# Fitting an antibody Fv to a Clostridium DUF1653 protein

This site asks a binder to cover exposed aromatic and aliphatic side chains while accommodating the charges of both signs around them, on a surface made of strands, helices and loops. The target is a DUF1653 domain-containing protein from Clostridium pasteurianum, and the binder is an antibody Fv. All structures and binding outcomes here come from computation, and none has been measured.

Target: MYRYYRHFKGNWYVVRSIGRDTDTIKSKVAYQTLYSNTEKNIKEGDEFYRDYDEFIVETDKEKYPNAEQKYRFMNVEELKKQLGEERVKEMVNNELFGGR

Starting Fv: VH: DVKLVESGGGLVKLGGSLKLSCAASGFTDDGFMESWVRQTPEKRLELVAVIIQGLGITYYPDTVKGRFTISRDNAQNTLYLQMSSLKSEDTALYYCARNDPNGRIGLEYWGQGTTLTVSS VL: DVVMTQTPLSLPVSLGDQASISCRSSQSLLSPNGQYRLHWYLQKPGQSPKLLIYKVSNRASGVPDRFSGSGSGTDFTLKISRVEAEDLGVYFCSQDAFQPSTFGGGTKLEIK

Computed backbone of the complex, before any changes:
């Protein structure tokens, strides 16, 4: 399992684990942000949980027609297969680093 | 007890090639960025290659782009720097270095360095 | 590439003095993640560089509280409140907000 994922809106995450909810038995994805967002009170490294079924859904192209990636969250290898290595490197540069 | 150990340095003629290795031990993860940083005889530091672990993306400064290639063997936990078309300006002490797993800290771990000398 | 300029190049001190080292970048070091990615390293004679301060003001593990960092935008400062013999060496600032990362030219902290 690849640990680094991009959300289609340009935010990056690291997946720490996939486990099961003791109440629902549904799989959950534990992940941490690689970004901060002061307006949403998010600090880099904050840990979140999301249902696995929600994590693997396709991007709604009717709502987000300019979204480049097929799935709402995609790891870097999936992104490279869909968009090519050069485009993914550009995304990393602009979204994790100061650009170039 | 974490440790980075570089090896493979030596004396090489102009235009030659050499491959450096960096063996990592004692780490519980592979880090976020793994880098080769050289220190010139004038004591200046220059990053010459970085691989972003887990993303498989590499960066090089223009001074070495096209001549140096960083790579990693995850099974052996070893970082490599393949150098070719060597110039006198490449003479330096070469360190490997890595940051923490999430890239939140700078280069937290450094090896002892291995020396490359490029002679005419 | 982002140019990192350190001043002074050499800083002679007496033990117990306060010391201040400046680092200026050719462009803002604010990363898209909302953090200034400016770090300080100390290289003691015969040793590898060691991380001292990360992201402007955070001390690395084991770094005494006499070391402090500050700054924003393009201007950053490292301060040592009381210099001790083990603090002597060359201090480098570095940025990893932009790839490839770059280093300042170094500041040698030495005894008068």
């Amino acid at each position: 399992m690849y640990r680094y994922y991009r959300h289609f809106k340009g935010n990056w995450y690291v997946v720490r684990s996939i486990g099961r909810d003791t109440d629902t038995i549904k799989s959950k994805v534990a992940y941490q942000t690689l970004y901060s967002n002061t307006e949403k009170n998010i600090k880099e490294g904050d840990e979140f949980y999301r249902d696995y079924d929600e994590f693997i859904v396709e991007t709604d192209k009717e709502k987000y027609p300019n979204a480049e990636q097929k799935y709402r969250f995609m790891n870097v290898e999936e992104l490279k297969k869909q968009l090519g290595e050069e485009r993914v490197k550009e995304m990393v540069n602009n979204e994790l680093f100061g650009g170039r | 007890d974490v440790k980075l150990v570089e090896s493979g340095g030596g004396l090489v003629k102009l235009g030659g090639s050499l491959k450096l290795s960096c063996a990592a031990s004692g780490f519980t993860d592979d880090g976020f960025m793994e880098s080769w940083v050289r220190q010139t005889p004038e004591k200046r530091l220059e990053l010459v290659a970085v691989i972003i672990q887990g993303l498989g993306i590499t960066y090089y400064p223009d001074t070495v782009k096209g001549r140096f290639t960083i790579s990693r063997d995850n099974a052996q936990n070893t970082l490599y720097l393949q150098m070719s078309s060597l110039k006198s300006e490449d003479t330096a002490l070469y360190y490997c270095a890595r940051n923490d797993p999430n890239g939140r800290i700078g280069l937290e771990y450094w090896g002892q360095g291995t020396t490359l000398t490029v002679s005419s | 590439d982002v140019v990192m300029t350190q001043t002074p190049l050499s800083l002679p001190v007496s033990l117990g003095d306060q010391a201040s080292i400046s680092c200026r970048s050719s462009q803002s070091l604010l990363s898209p993640n909302g953090q200034y990615r400016l770090h300080w390293y100390l290289q003691k004679p015969g040793q590898s560089p060691k991380l001292l301060i990360y992201k402007v003001s955070n001390r690395a593990s084991g770094v005494p509280d006499r070391f402090s960092g500050s700054g924003s935008g393009t201007d950053f400062t490292l301060k040592i409140s009381r210099v001790e013999a083990e603090d002597l060496g060359v201090y480098f600032c570095s940025q990893d907000a932009f790839q490839p990362s770059t280093f300042g030219g170094g500041t040698k902290l030495e005894i008068k």

Numbering runs sequentially along each chain. Binder residues carry a VH or VL label, and unlabelled residues belong to the target. Each design modifies the baseline, the best sequence so far.

At the outset, VH Leu55 lies against Tyr4, Trp12, Val76 and Val92. Both chains meet Phe97 in the target's C-terminal tail, and VL Lys55 forms a salt bridge with Glu44.

## CDR-H2 and the helical face

After VH Y59W, the Fv is predicted to hold the target about as tightly as the baseline does. The indole rests on Lys89 and Phe97, just as the phenol did. The pose shifts, taking VL Pro32 off Glu95, Leu96 and Phe97 while contacts form elsewhere. The larger ring brings no net benefit, and tyrosine stays.

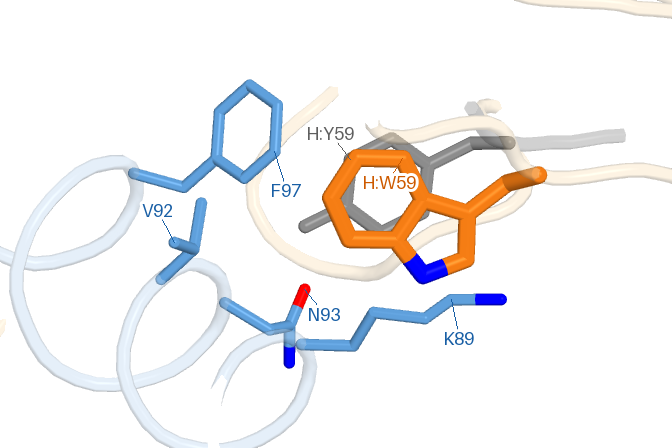
VH Y59W beside Lys89, Val92, Asn93 and Phe97, with the old side chain gray, the new one orange and the target blue. Throughout, dashed lines are the polar contacts of just the one model drawn; the description keeps to bonds found in a majority of the models.

Under VH I57L with VL P100L, computed affinity moves upward. VH Leu57 keeps the isoleucine's packing on Lys89 and Val92, and neither residue at VL 100 steadily touches the target. Elsewhere, VL Gln27 and VL Gln99 gain hydrogen bonds to Arg100 and Asn93, while CDR-H2 loses backbone bonds to Lys80 and Lys89. Neither change can be credited alone, and both enter the baseline.

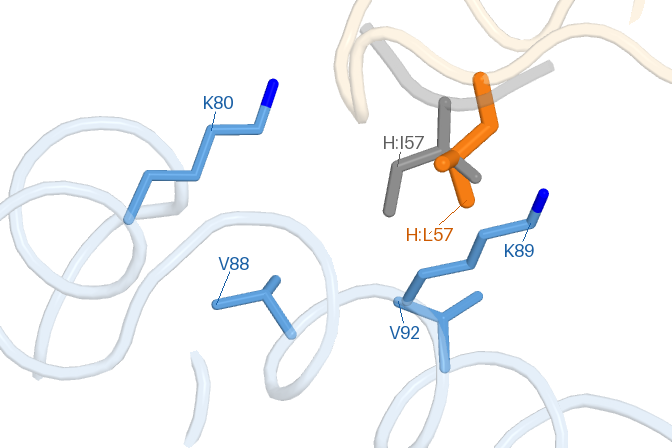
VH I57L with Lys80, Val88, Lys89 and Val92.

Predicted affinity for the VH I52L and VH L55D variant stays about the same. VH 52 leaves Phe97 and only grazes Val92. VH Asp55 gives up Tyr4, Trp12 and Val92, keeps Val76, meets Glu77 and bonds to Lys80 through its backbone. New packing by VH Gln53 and VH Leu57 may compensate. The pair is not kept.

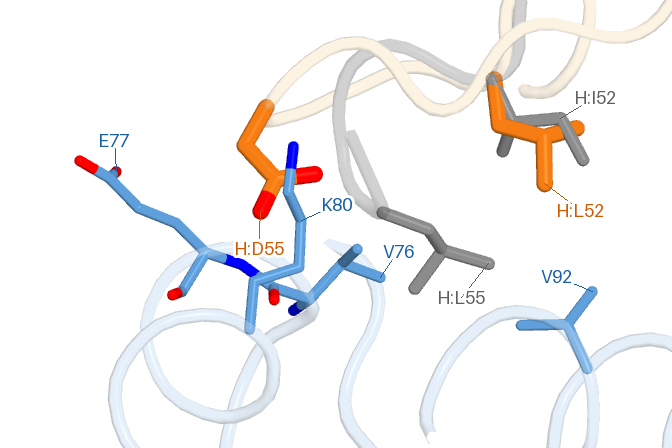
VH I52L and L55D near Val76, Glu77, Lys80 and Val92, with the old binder laid onto the new pose.

## The loops around the C-terminal tail

After VH F32Y with VL P32S, the modelled grip is far looser than the baseline's. VH Phe32 previously packed on Tyr4, and VL Pro32 on Glu95, Leu96 and Phe97. Both changes add a hydroxyl at a packing contact, but no reliable pose emerges, and their effects cannot be separated.

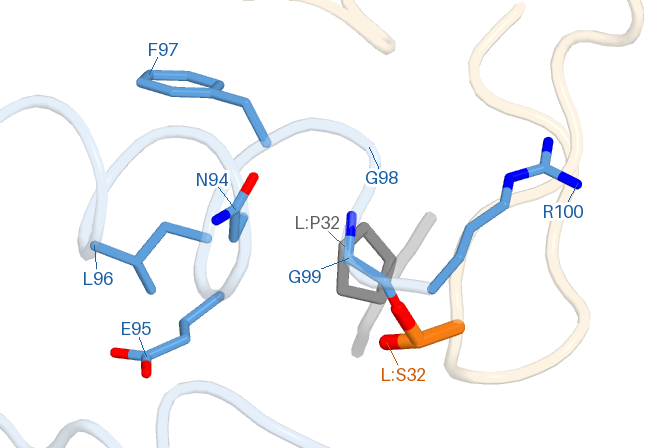
VL P32S beside the target segment from Asn94 to Arg100.

Under VL Q99E, expected affinity drops sharply. The glutamine hydrogen-bonds to Asn93 and lies against Phe97 and Arg100. Glutamate has nearly the same shape, but cannot donate a side-chain hydrogen bond and puts a charge beside an aromatic ring. Either could explain the loss, though the variant's placement is too uncertain to tell.

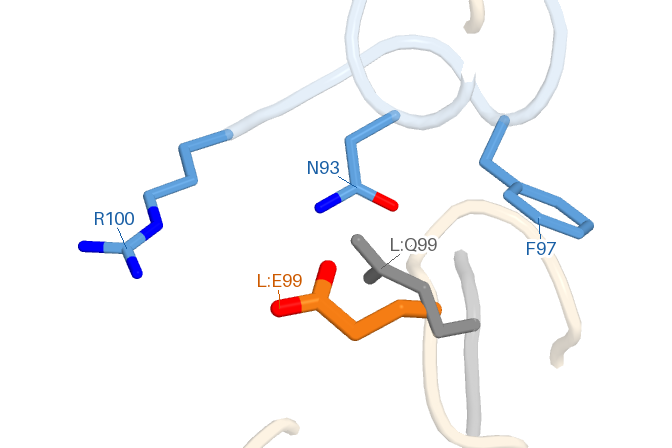
VL Q99E with Asn93, Phe97 and Arg100.

Predicted affinity for VL F98Q goes down. The phenyl ring offers Gly98 and Arg100 a broad, flat surface that a flexible amide probably cannot replace. This design also lacks a dependable pose, so its new contacts are unknown.

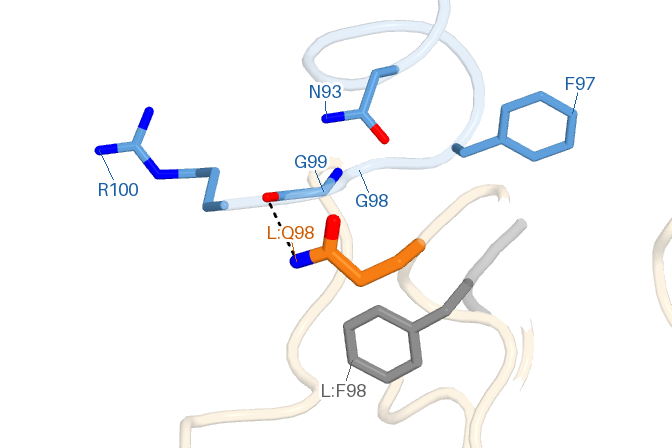
VL F98Q near Asn93, Phe97, Gly98, Gly99 and Arg100.

With VL P32G, the Fv is computed to bind about as tightly as the baseline. Proline's packing on the tail gives way to a backbone-to-backbone hydrogen bond with Phe97, which glycine's free NH may permit. VL Ser31 also picks up Phe97. The ring appears dispensable, but the exchange gains nothing and proline remains.

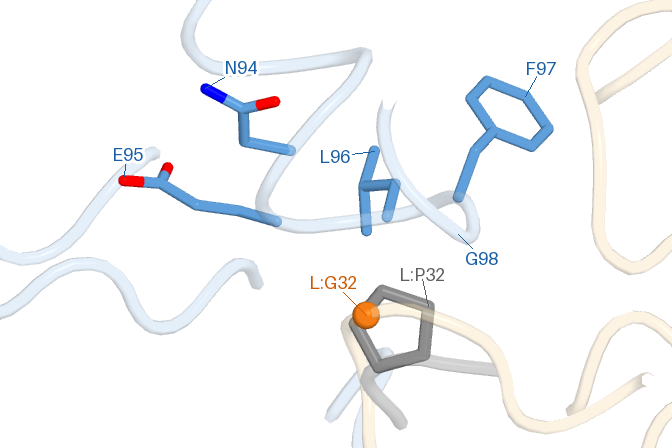
VL P32G alongside Asn94, Glu95, Leu96, Phe97 and Gly98.

## The VH loops and the N-terminal side

Under VH G54E with VH R104G, modelled affinity moves downward. The glutamate packs on Tyr4, which glycine only brushed. Meanwhile, removing the arginine costs a hydrogen bond to the Glu44 backbone and most of the packing on that residue. That loss is a plausible cause, but this design cannot apportion it between the changes.

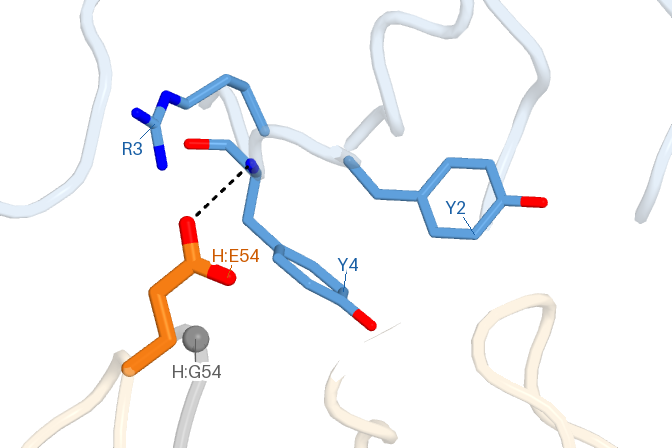
VH G54E near Tyr2, Arg3 and Tyr4.

Predicted affinity for VH D29E goes up substantially. The aspartate had no steady partner, whereas glutamate hydrogen-bonds to Tyr2 and forms a salt bridge with Arg16. The charge is unchanged, so the extra methylene probably supplies the reach. Neighbouring VH Asp30 now also packs on Tyr2 and bonds to its backbone. This becomes the baseline.

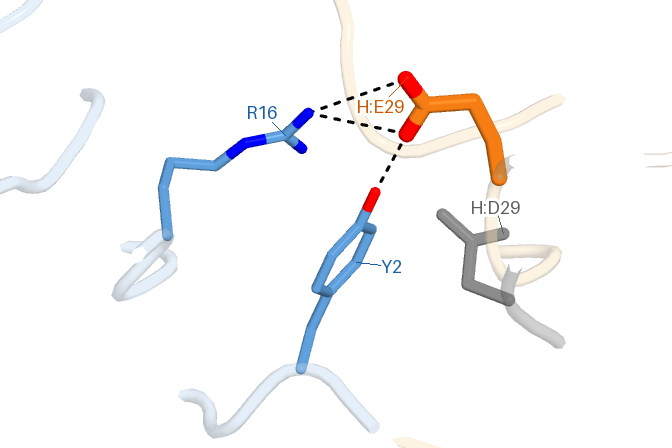
VH D29E with Tyr2 and Arg16.

After VH G54S, the Fv is expected to hold on much more loosely than the baseline. Serine packs on Tyr4, but VH Glu29 and VH Asp30 lose their bonds to Tyr2. Both side chains tried here touch Tyr4 in designs that fare worse, suggesting that the loop needs glycine's small size or backbone freedom.

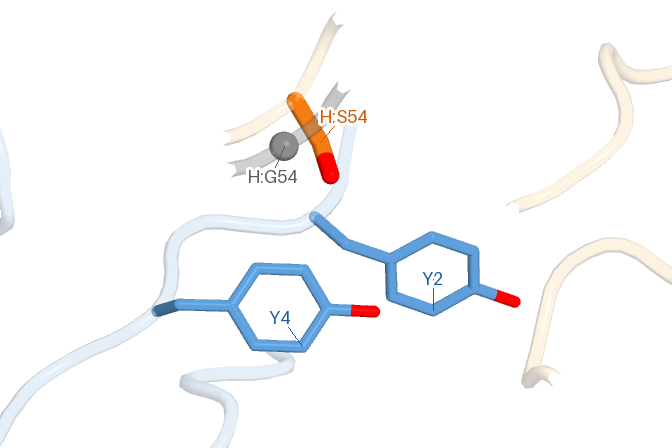
VH G54S beside Tyr2 and Tyr4.

Under VH F32V with VL F98G, computed affinity falls steeply. The changes strip one ring from Tyr4 and another from Gly98 and Arg100, and no trustworthy pose results. The earlier VL F98Q result suggests that the VL ring matters, while the share due to VH 32 remains unresolved.

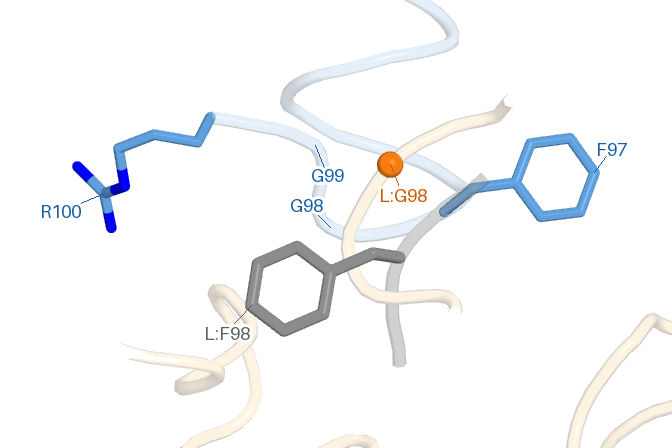
VL F98G with Phe97, Gly98, Gly99 and Arg100.

Predicted affinity for VH N99D goes far down. Neither side chain at this CDR-H3 position steadily contacts the target, so direct contacts do not explain it. VH Asp30 loses Tyr2 and VH Tyr59 loses its hydrogen bond to Asn93, perhaps because the new charge disturbs how the loops sit.

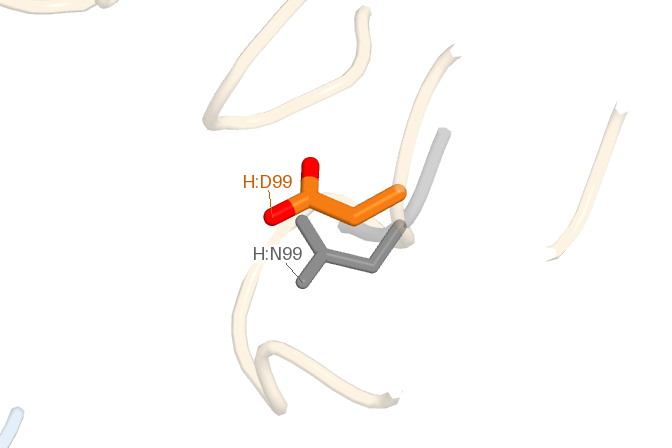
VH N99D, with no target residue close enough to draw.

## CDR-H2 and CDR-H1 across the site

After VH L57E, the modelled hold is far weaker than the baseline's. Glutamate makes a salt bridge with Lys80 but abandons the packing on Lys89 and Val92, and the CDR-H1 bonds to Tyr2 disappear. An exposed ion pair seems a poor trade for the nonpolar contact that both isoleucine and leucine provide.

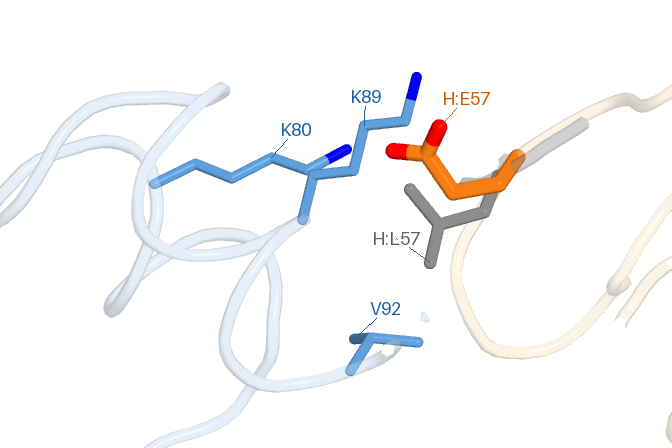
VH L57E among Lys80, Lys89 and Val92.

Under VH E29F with VH L57E, expected affinity drops heavily. Phenylalanine finds no steady contact to replace the bonds to Tyr2 and Arg16, and VH Glu57 merely skims Lys89 in a shifted pose. Since VH L57E is costly alone, the phenylalanine's own effect is uncertain.

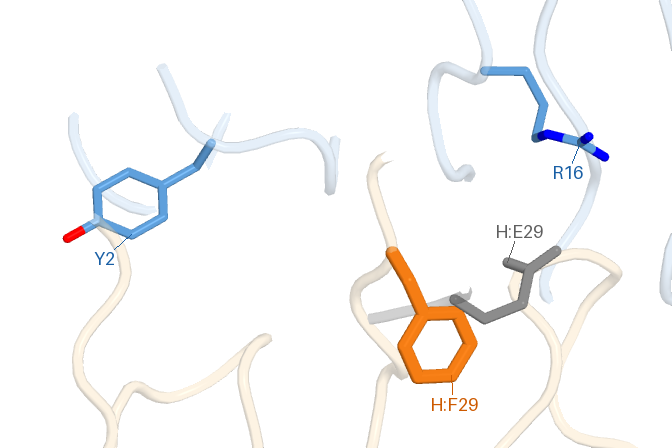
VH E29F near Tyr2 and Arg16.

Predicted affinity for VH D30E goes up. Aspartate already packs on Met1 and Tyr2 and bonds to the Tyr2 backbone. Glutamate keeps all this and adds a hydrogen bond to the Met1 backbone, again probably through longer reach. The change joins the baseline.

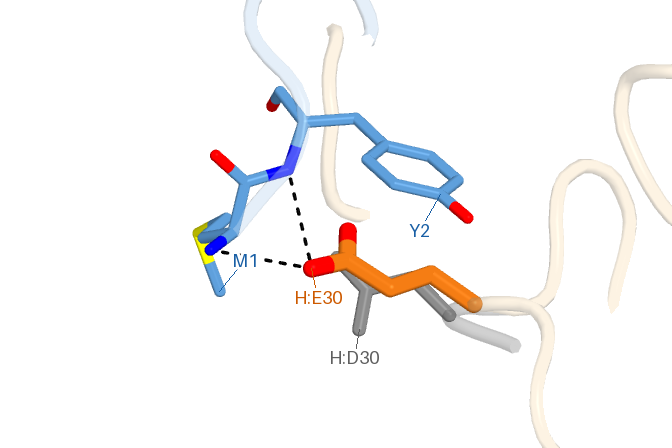
VH D30E with Met1 and Tyr2.

After VH T58V, the Fv is predicted to bind about as tightly as the baseline. Threonine only just reaches Lys89, and the similarly shaped valine makes no steady contact. The hydroxyl seems to matter little, and threonine is retained.

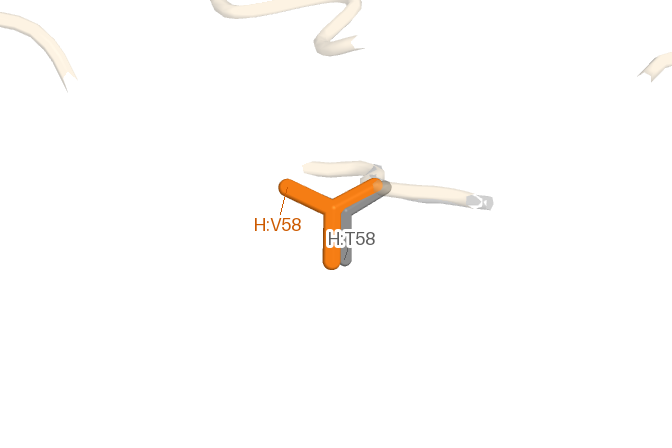
VH T58V, with no target residue near enough to show.

## What the site asks of a binder

The best design combines VH D29E, D30E and I57L with VL P100L. It is predicted to bind far better than the starting Fv, with moderate confidence in the modelled interface.

Final Fv: VH: DVKLVESGGGLVKLGGSLKLSCAASGFTEEGFMESWVRQTPEKRLELVAVIIQGLGLTYYPDTVKGRFTISRDNAQNTLYLQMSSLKSEDTALYYCARNDPNGRIGLEYWGQGTTLTVSS VL: DVVMTQTPLSLPVSLGDQASISCRSSQSLLSPNGQYRLHWYLQKPGQSPKLLIYKVSNRASGVPDRFSGSGSGTDFTLKISRVEAEDLGVYFCSQDAFQLSTFGGGTKLEIK

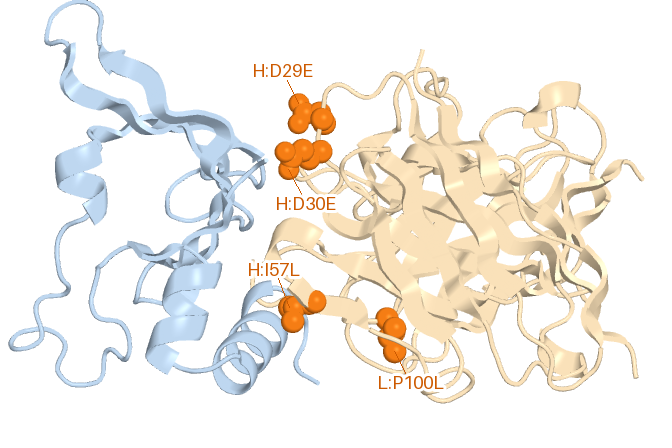
The final complex, with the target pale blue, the binder pale orange and side chains that differ from the start as orange spheres.

The predictions favor glutamate over aspartate at VH 29 and 30, reaching Arg16, Tyr2 and the N-terminal backbone. They favor an aliphatic residue at VH 57 against Lys89 and Val92. Along the tail, they favor a ring at VL 98 on Gly98 and Arg100, and a neutral amide at VL 99 bonding to Asn93. VH Phe32 on Tyr4 and VH Arg104 at Glu44 look worth keeping, though neither is tested alone.

VH 58, VH 59 and VL 32 tolerate the single changes tried, as VH 52 and 55 do their paired change. The computed results argue against a side chain at VH 54 and against negative charge at VH 57, VH 99 or VL 99. Acid appears to help where it reaches a partner without displacing existing packing.